Side-chain swaps in a nanobody against the SIS domain of RP505

The starting design was a 113-residue nanobody set against a largely helical face of the SIS domain of RP505, an uncharacterized protein from Rickettsia prowazekii. All structures and outcomes here were predicted rather than measured, so real binding may differ.

Target sequence: IIEFLLSFKGRIILTGIGKSGYIARKIAASFSSTGMPSFYLHPAEASHGDLGMITRNDLVMMLSNSGETKELFNIIEYCNNSSIKIAAMTMNKNSTLAKRSDFLLKIPECQEASLIGTPTISSLIMLSLGDAIMTVIHEERGF

Starting nanobody: DVQLQASGGGSVQAGGSLRLSCVASQNILPPSINGWYRQVPGSQRERVALIYRGFAFYAGSVEGRFTISRDNAKNSIYLQMNNLKPEDSAVYYCRASVGRDYWGQGTQVTVSS

The predicted pose of the binder on its target:
């Protein structure tokens, strides 16, 4: 992923739903603030005709802990059929998302801190990974 | 002032393993991006592996074969190289980047077929 992004001149489109959607929005803002054109695309809005905004010059970064978030399947199918590259951020390397992606950003499997299964630790790891990618690209471009 | 000292290179046959070490003279590794780079004479220096805040990033040619790690207590960066191929032969340099670049002196890795 780092090698690709260093020569990459397109946009980074982030997507996810629920808490992953909030994380995707934060990462998109961070990338934009460092000169990497980026924005968030909601899966439901994509399904209502916004898929045409995604081009071959884009990378679509998809956040899904399980890799089986059904709301993302239309975007995955569109990108695959249009040869648009996908970066998957997921805990499950064997998931639909991971298998259908060009780049896998595997999140370590972890017990969530909450007894009710709220994705607290995985959310922090996703944010940290997004920050790490941004920082590494920024420093390596100055190299 | 700050020095990085690389070691662990040598000659091995294809399929073999080597473990490179890089020791920093001061405690600068935790806030920096750390990495290993390699260079064949006449070519540009190539990124091999980076580590930052516990996340490792690898060149596609070494992914699944090489592992970068960091030991903050020993102020050291490591590169475990498994299933070595002749095309992995190069001088390997460690780097720490924190506002400024620090480079090791290099260690030669030679893989014979």
């Amino acid at each position: 992923i780092i090698e690709f992004l260093l020569s990459f001149k397109g946009r980074i489109i982030l997507t996810g739903i629920g808490k992953s959607g909030y994380i995707a929005r934060k990462i998109a803002a961070s990338f934009s603030s460092t000169g990497m054109p980026s924005f968030y695309l909601h899966p439901a809005e994509a399904s209502h005709g916004d898929l045409g905004m995604i081009t071959r010059n884009d990378l679509v970064m998809m956040l899904s802990n399980s890799g089986e978030t059904k709301e993302l399947f239309n975007i995955i199918e569109y990108c695959n059929n249009s040869s648009i590259k996908i970066a998957a951020m997921t805990m499950n390397k064997n998931s639909t998302l991971a298998k259908r992606s060009d780049f896998l950003l595997k999140i370590p499997e972890c017990q969530e801190a909450s007894l009710i299964g709220t994705p607290t630790i995985s959310s922090l790891i996703m944010l940290s990974l997004g920050d790490a990618i941004m920082t590494v690209i920024h420093e390596e471009r100055g190299f | 002032d700050v020095q990085l000292q690389a070691s662990g290179g040598g000659s091995v046959q294809a399929g073999g393993s080597l473990r490179l070490s890089c020791v920093a003279s001061q405690n600068i590794l935790p806030p920096s991006i750390n990495g290993w780079y390699r260079q064949v004479p006449g070519s540009q220096r190539e990124r091999v592996a980076l580590i930052y805040r516990g996340f490792a990033f690898y060149a596609g040619s070494v992914e699944g074969r090489f592992t970068i790690s960091r030991d903050n207590a020993k102020n050291s960066i490591y590169l475990q190289m498994n299933n070595l191929k002749p095309e992995d032969s190069a001088v390997y340099y460690c780097r720490a980047s924190v506002g400024r670049d620090y480079w090791g002196q290099g260690t030669q890795v030679t893989v014979s077929s």

Numbering runs sequentially along each chain, not by an antibody scheme. The binder's CDR2 aromatics Y52, F55 and F57 covered a mostly nonpolar target patch around L129, A132, I133 and V136, with I33 of CDR1 alongside. The binder's Y37, R47, L50 and R95 surrounded target E140, while its W103 rested on target F143. Each step modified the parent sequence, meaning the best design up to that point.

Step 1 combined Y52F and R95Y and was computed to be strongly unfavorable. Binder Y52 had lain against target A132, T135 and V136, and R95 had formed a salt bridge with target E140. The variant could not be placed reliably, leaving each swap's share unclear.

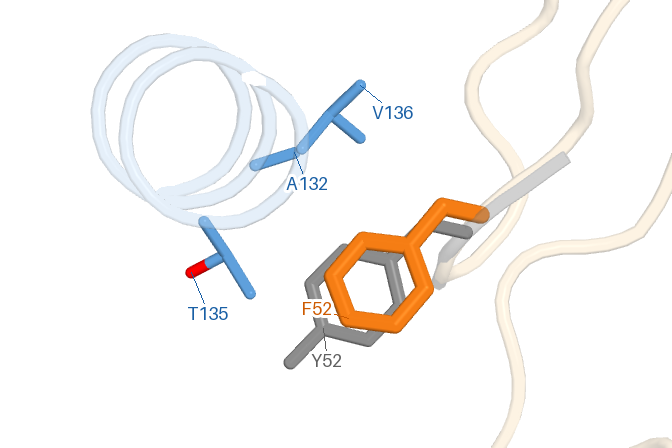
Y52F, with the old side chain gray, the new one orange, and target A132, T135 and V136 blue. Here and below, any dashes link polar atoms that lie close in one sampled model; some don't hold up in repeat predictions, and the text doesn't count them.

Step 2, comprising L50R, F55Y and F57V, ranked far lower than the parent. The original side chains had touched target E140 and the nonpolar patch, and no dependable binding arrangement emerged with their replacements.

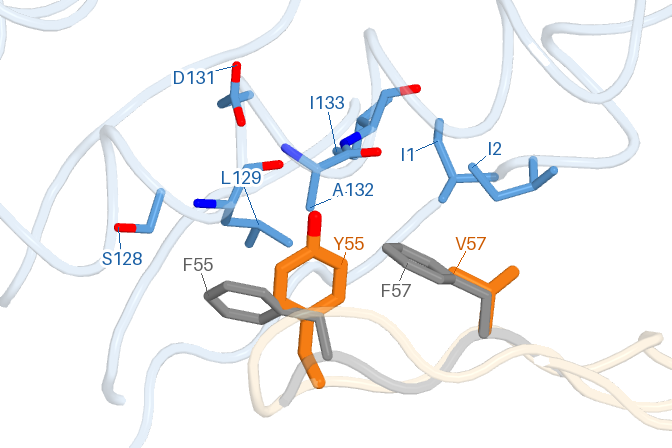
F55Y and F57V, overlaid on the parent's pose, near target I2, L129 and A132.

In step 3, I33V was predicted to be beneficial, and the variant became the parent. Valine, one carbon smaller, kept target V136 and E139 but left T135. Binder R47 gained a salt bridge to target E3, and binder R95 and S97 gained hydrogen bonds to target E139, suggesting that reduced bulk let neighboring polar groups settle closer.

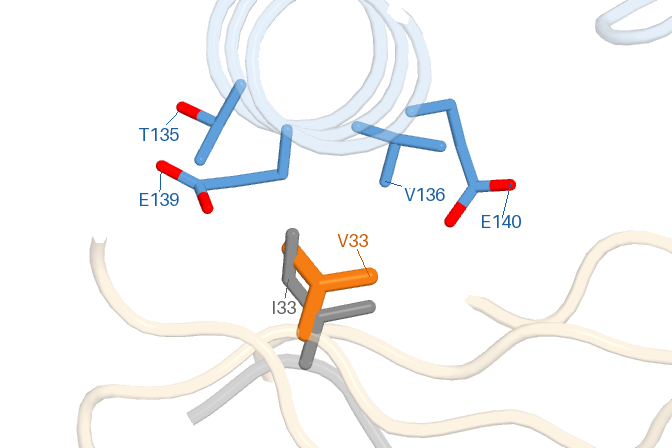
I33V beside target T135, V136, E139 and E140.

Step 4 introduced R53Q, F55W, V98R and D101Q, which together were expected to enhance affinity and were kept. The larger ring of W55 reached target P108 and I125 and hydrogen-bonded to S128. Q101 engaged target F143 and the G142 backbone, where aspartate had made no lasting contact. Q53 lost a marginal contact with target D131, and position 98 still only grazed target E139. W55 and Q101 were plausible contributors, although this step isolated neither.

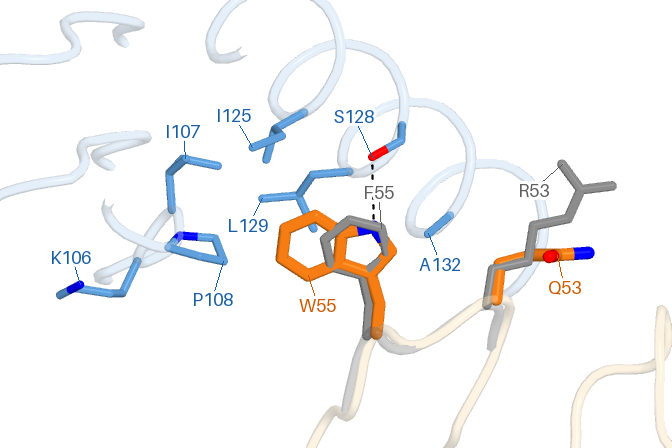
F55W and R53Q with target P108, I125, S128 and L129.

Step 5 made L50F, Y52I, W55H and F57L and was predicted to be highly deleterious. It replaced all three aromatics on the target's nonpolar patch with smaller side chains while enlarging a neighbor of target E140. The resulting complex was too uncertain to interpret.

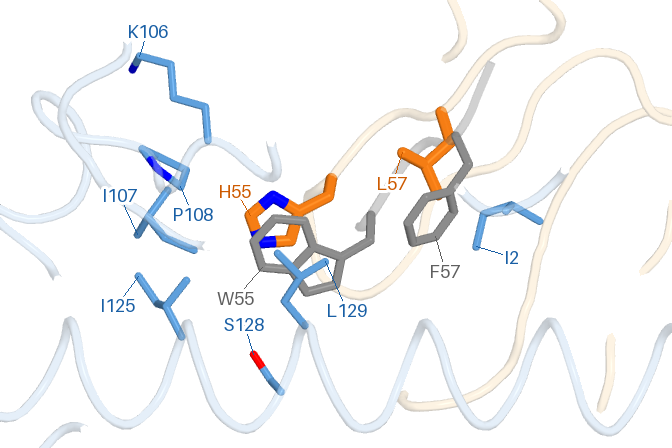
W55H and F57L with target I2, P108, I125 and L129.

In step 6, Q101F was predicted to be neutral and was not adopted. Phenylalanine gave up the hydrogen bond to target G142 and only brushed E139 and F143, implying that the glutamine's contacts contributed little.

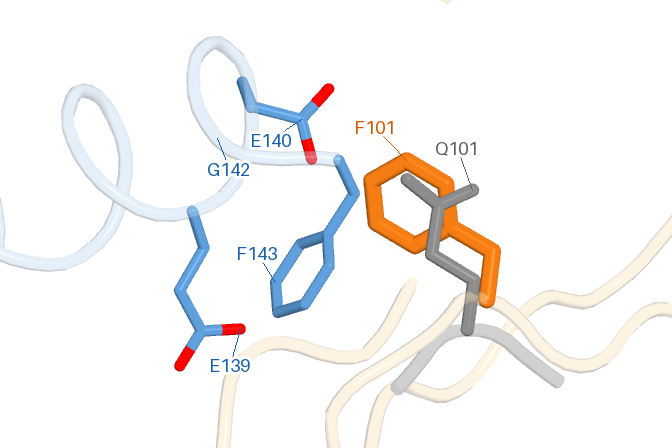
Q101F near target E139, G142 and F143.

Step 7, W55Y alone, was expected to reduce affinity. Tyrosine preserved the hydrogen bond to target S128 and the contacts with L129 and A132, but fell short of P108 and I125. The advantage of tryptophan therefore seemed to lie in its broader nonpolar surface.

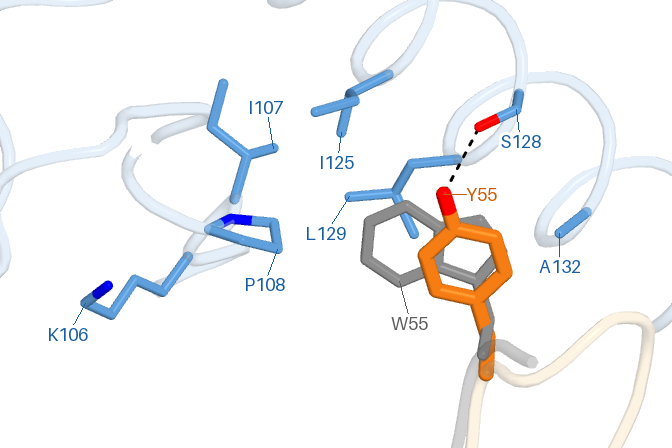
W55Y among target P108, I125, S128 and L129.

Step 8 paired S97K with R100Q, ranked higher and supplied the next parent. Serine had offered target E139 a hydrogen bond, whereas lysine lay along that residue, paired with its charge and bonded to its backbone. Position 100 had no stable target contact either way, so K97 was the likelier cause. The gain came despite binder Q101 losing its bond to target G142.

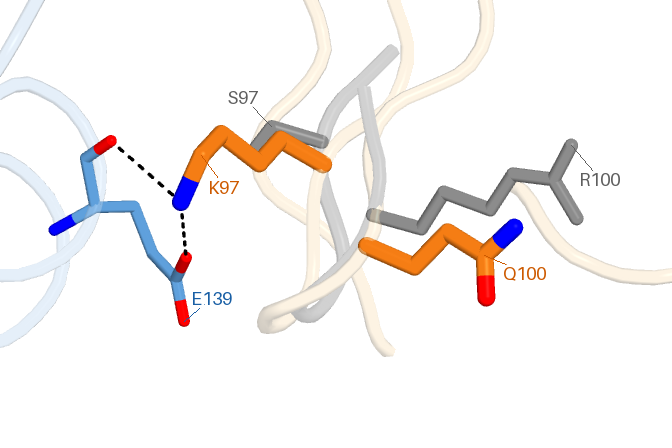
S97K and R100Q with target E139.

In step 9, F57P with R95Y was computed to be very unfavorable, and no reliable placement was found. F57 had covered target I2, L129, I133 and V136, and R95 had paired with target E140. Proline supplies far less surface and can distort a strand, while tyrosine lacks the positive charge.

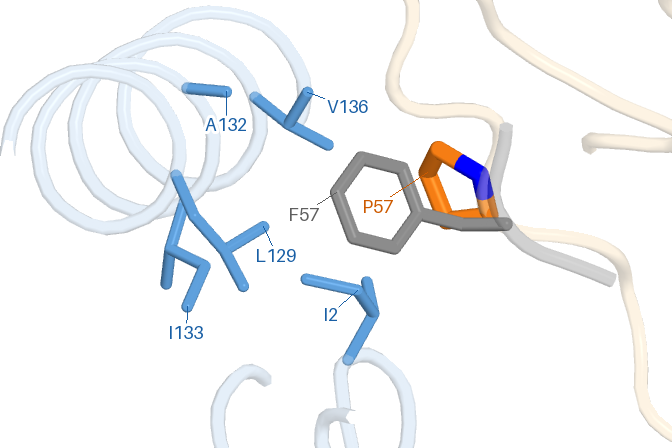
F57P facing target I2, L129, I133 and V136.

Step 10 brought together Y52R, F57W, R95A and G99P and ranked far lower. The swaps altered two rings on the nonpolar patch, removed a partner of target E140, and put proline where the binder backbone had bonded to target E139. Without a credible complex, these effects could not be separated.

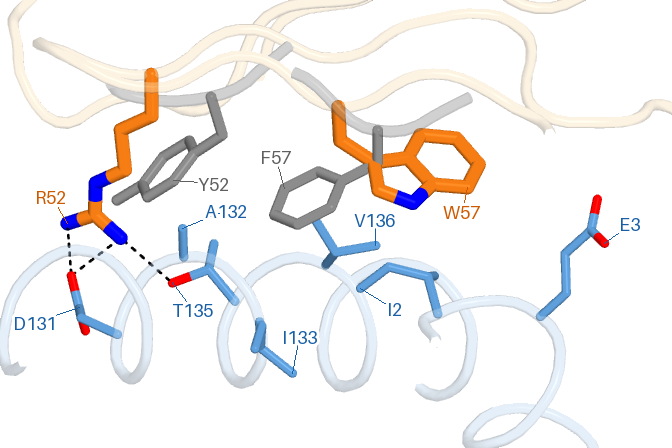
F57W and Y52R with target I2, A132, T135 and V136.

Step 11, the single swap V33D, was expected to reduce affinity sharply. Aspartate lost valine's contact with target V136 and placed a negative charge close to E139 and E140. Binder G99 also lost its bond to target E139. Repulsion and lost nonpolar packing were the probable causes.

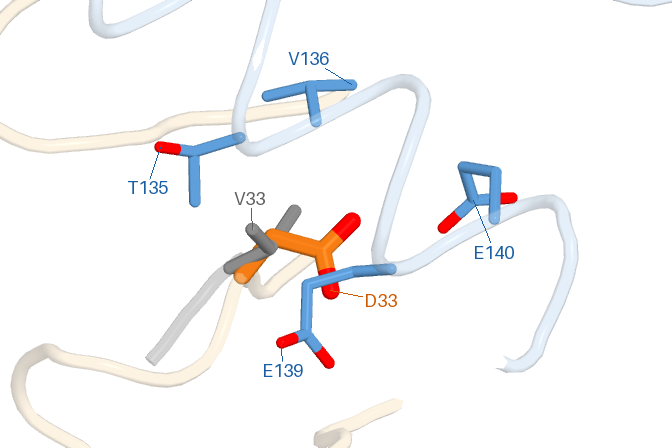
V33D beside target V136, E139 and E140.

In step 12, V33R, Y52F and K97D were predicted to be severely deleterious, with no well-defined binding position. K97D reversed the charge that had complemented target E139, and arginine may have crowded the space by target V136, but neither effect was separable from Y52F.

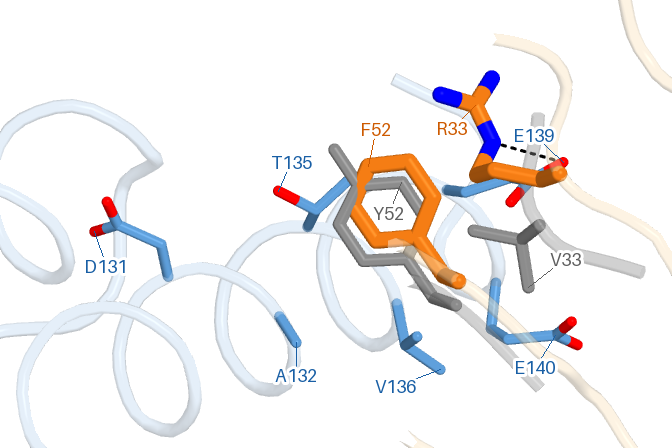
V33R and Y52F with target A132, T135, V136 and E139.

Step 13 combined Y52S, R95Y and R98Y and ranked lower. Serine only skimmed target A132 and T135, which the ring had covered. Y95 exchanged the salt bridge to target E140 for a hydrogen bond and packing, and Y98 made no persistent contact. New contacts from binder Q53 to target A132 and T135 may have cushioned the loss.

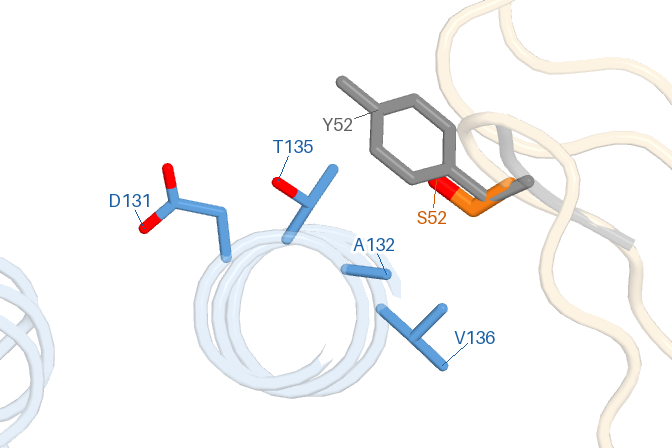
Y52S near target D131, A132, T135 and V136.

Step 14 made W55F, F57Y and K97R, together computed to be strongly unfavorable. F55 lost target P108, I125 and the S128 hydrogen bond. Y57 bonded to target E3 but left L129, I133 and V136, perhaps because its hydroxyl suited that nonpolar surface poorly. R97 maintained the interactions with target E139, which pointed to the aromatic swaps as the likelier cost.

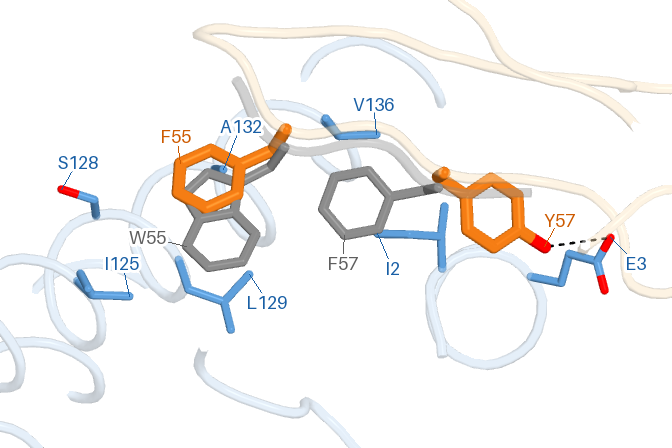
W55F and F57Y with target I2, E3, I125 and L129.

In step 15, P31K, S32T and A56K were computed to be favorable and were carried forward. None of these positions touched the target consistently before or after, so direct contacts did not explain the gain.

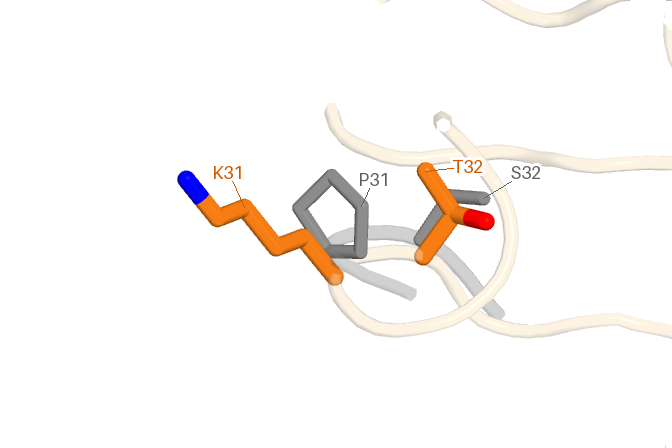
P31K and S32T, with no target residue near enough to be drawn.

Step 16, Q100V, ranked about level with the parent, which was retained. Neither side chain engaged the target steadily, consistent with a tolerant position.

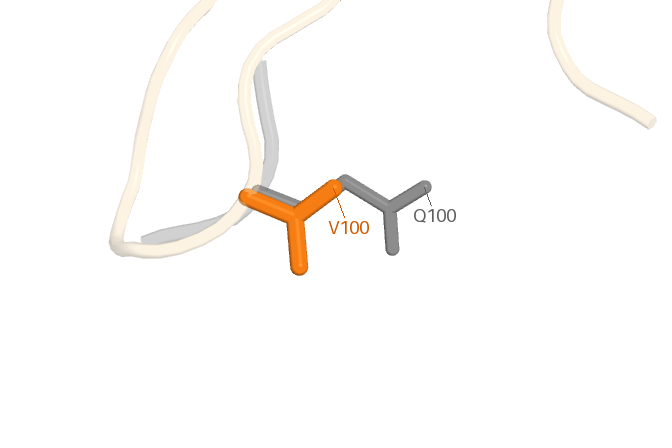
Q100V, with no target residue close enough to appear.

Step 17 introduced V33I, Y52R and F57Y and was expected to reduce affinity greatly. The parent residues had covered a target surface including I2, A132, I133 and V136, and the variant had no trustworthy placement. Added charge and polarity over that surface may have contributed.

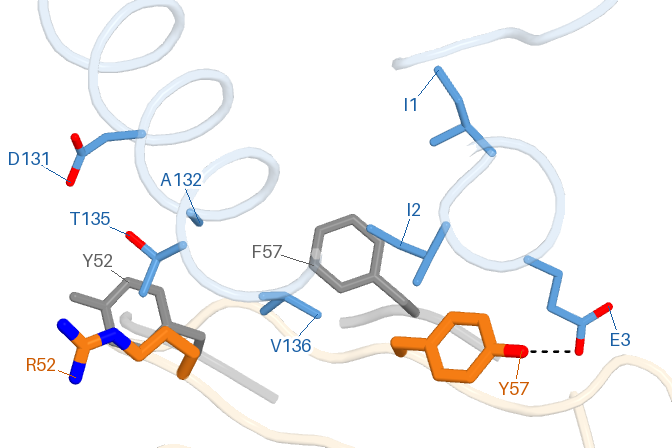
F57Y and Y52R with target I2, E3, A132 and V136.

The best design was the product of step 15. It carried P31K, S32T, I33V, R53Q, F55W, A56K, S97K, V98R, R100Q and D101Q, ranked far higher than the start, and had a confidently predicted interface.

Final nanobody: DVQLQASGGGSVQAGGSLRLSCVASQNILPKTVNGWYRQVPGSQRERVALIYQGWKFYAGSVEGRFTISRDNAKNSIYLQMNNLKPEDSAVYYCRAKRGQQYWGQGTQVTVSS

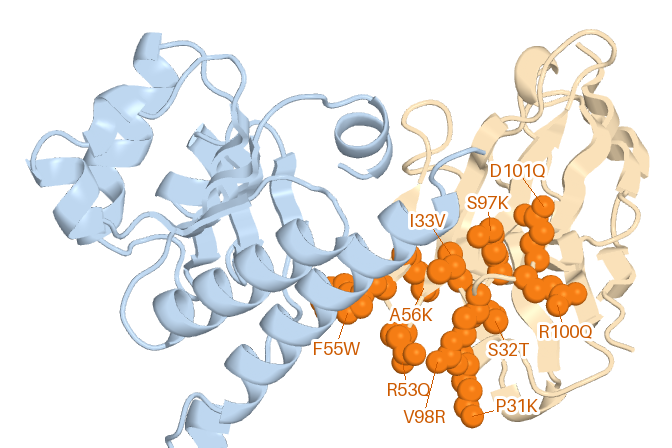
The final complex, with the target pale blue, the binder pale orange and side chains that differ from the start as orange spheres.

Overall, the predictions favored a binder that met the target's nonpolar patch with aromatic rings. The clearest preference was for tryptophan at binder position 55, reaching target P108 and I125 while bonding to S128. Binder Y52 over target A132, T135 and V136, and binder F57 against target I2, I133 and V136, completed the cover. Every variant that replaced either ranked lower, although always with other swaps present. At binder position 33, small nonpolar valine was preferred to isoleucine and strongly preferred to aspartate.

Beside that patch, the predictions favored positive charges and hydrogen bond donors: binder K97 and the G99 backbone for target E139, and binder Y37, R47 and R95 for target E140. Binder L50 and W103 added packing against target E140 and F143, respectively, while binder positions 100 and 101 tolerated the single swaps tried. The changes to avoid, by these predictions, were negative charge near the two glutamates, loss of their basic partners, and smaller or more polar replacements for the CDR2 aromatics.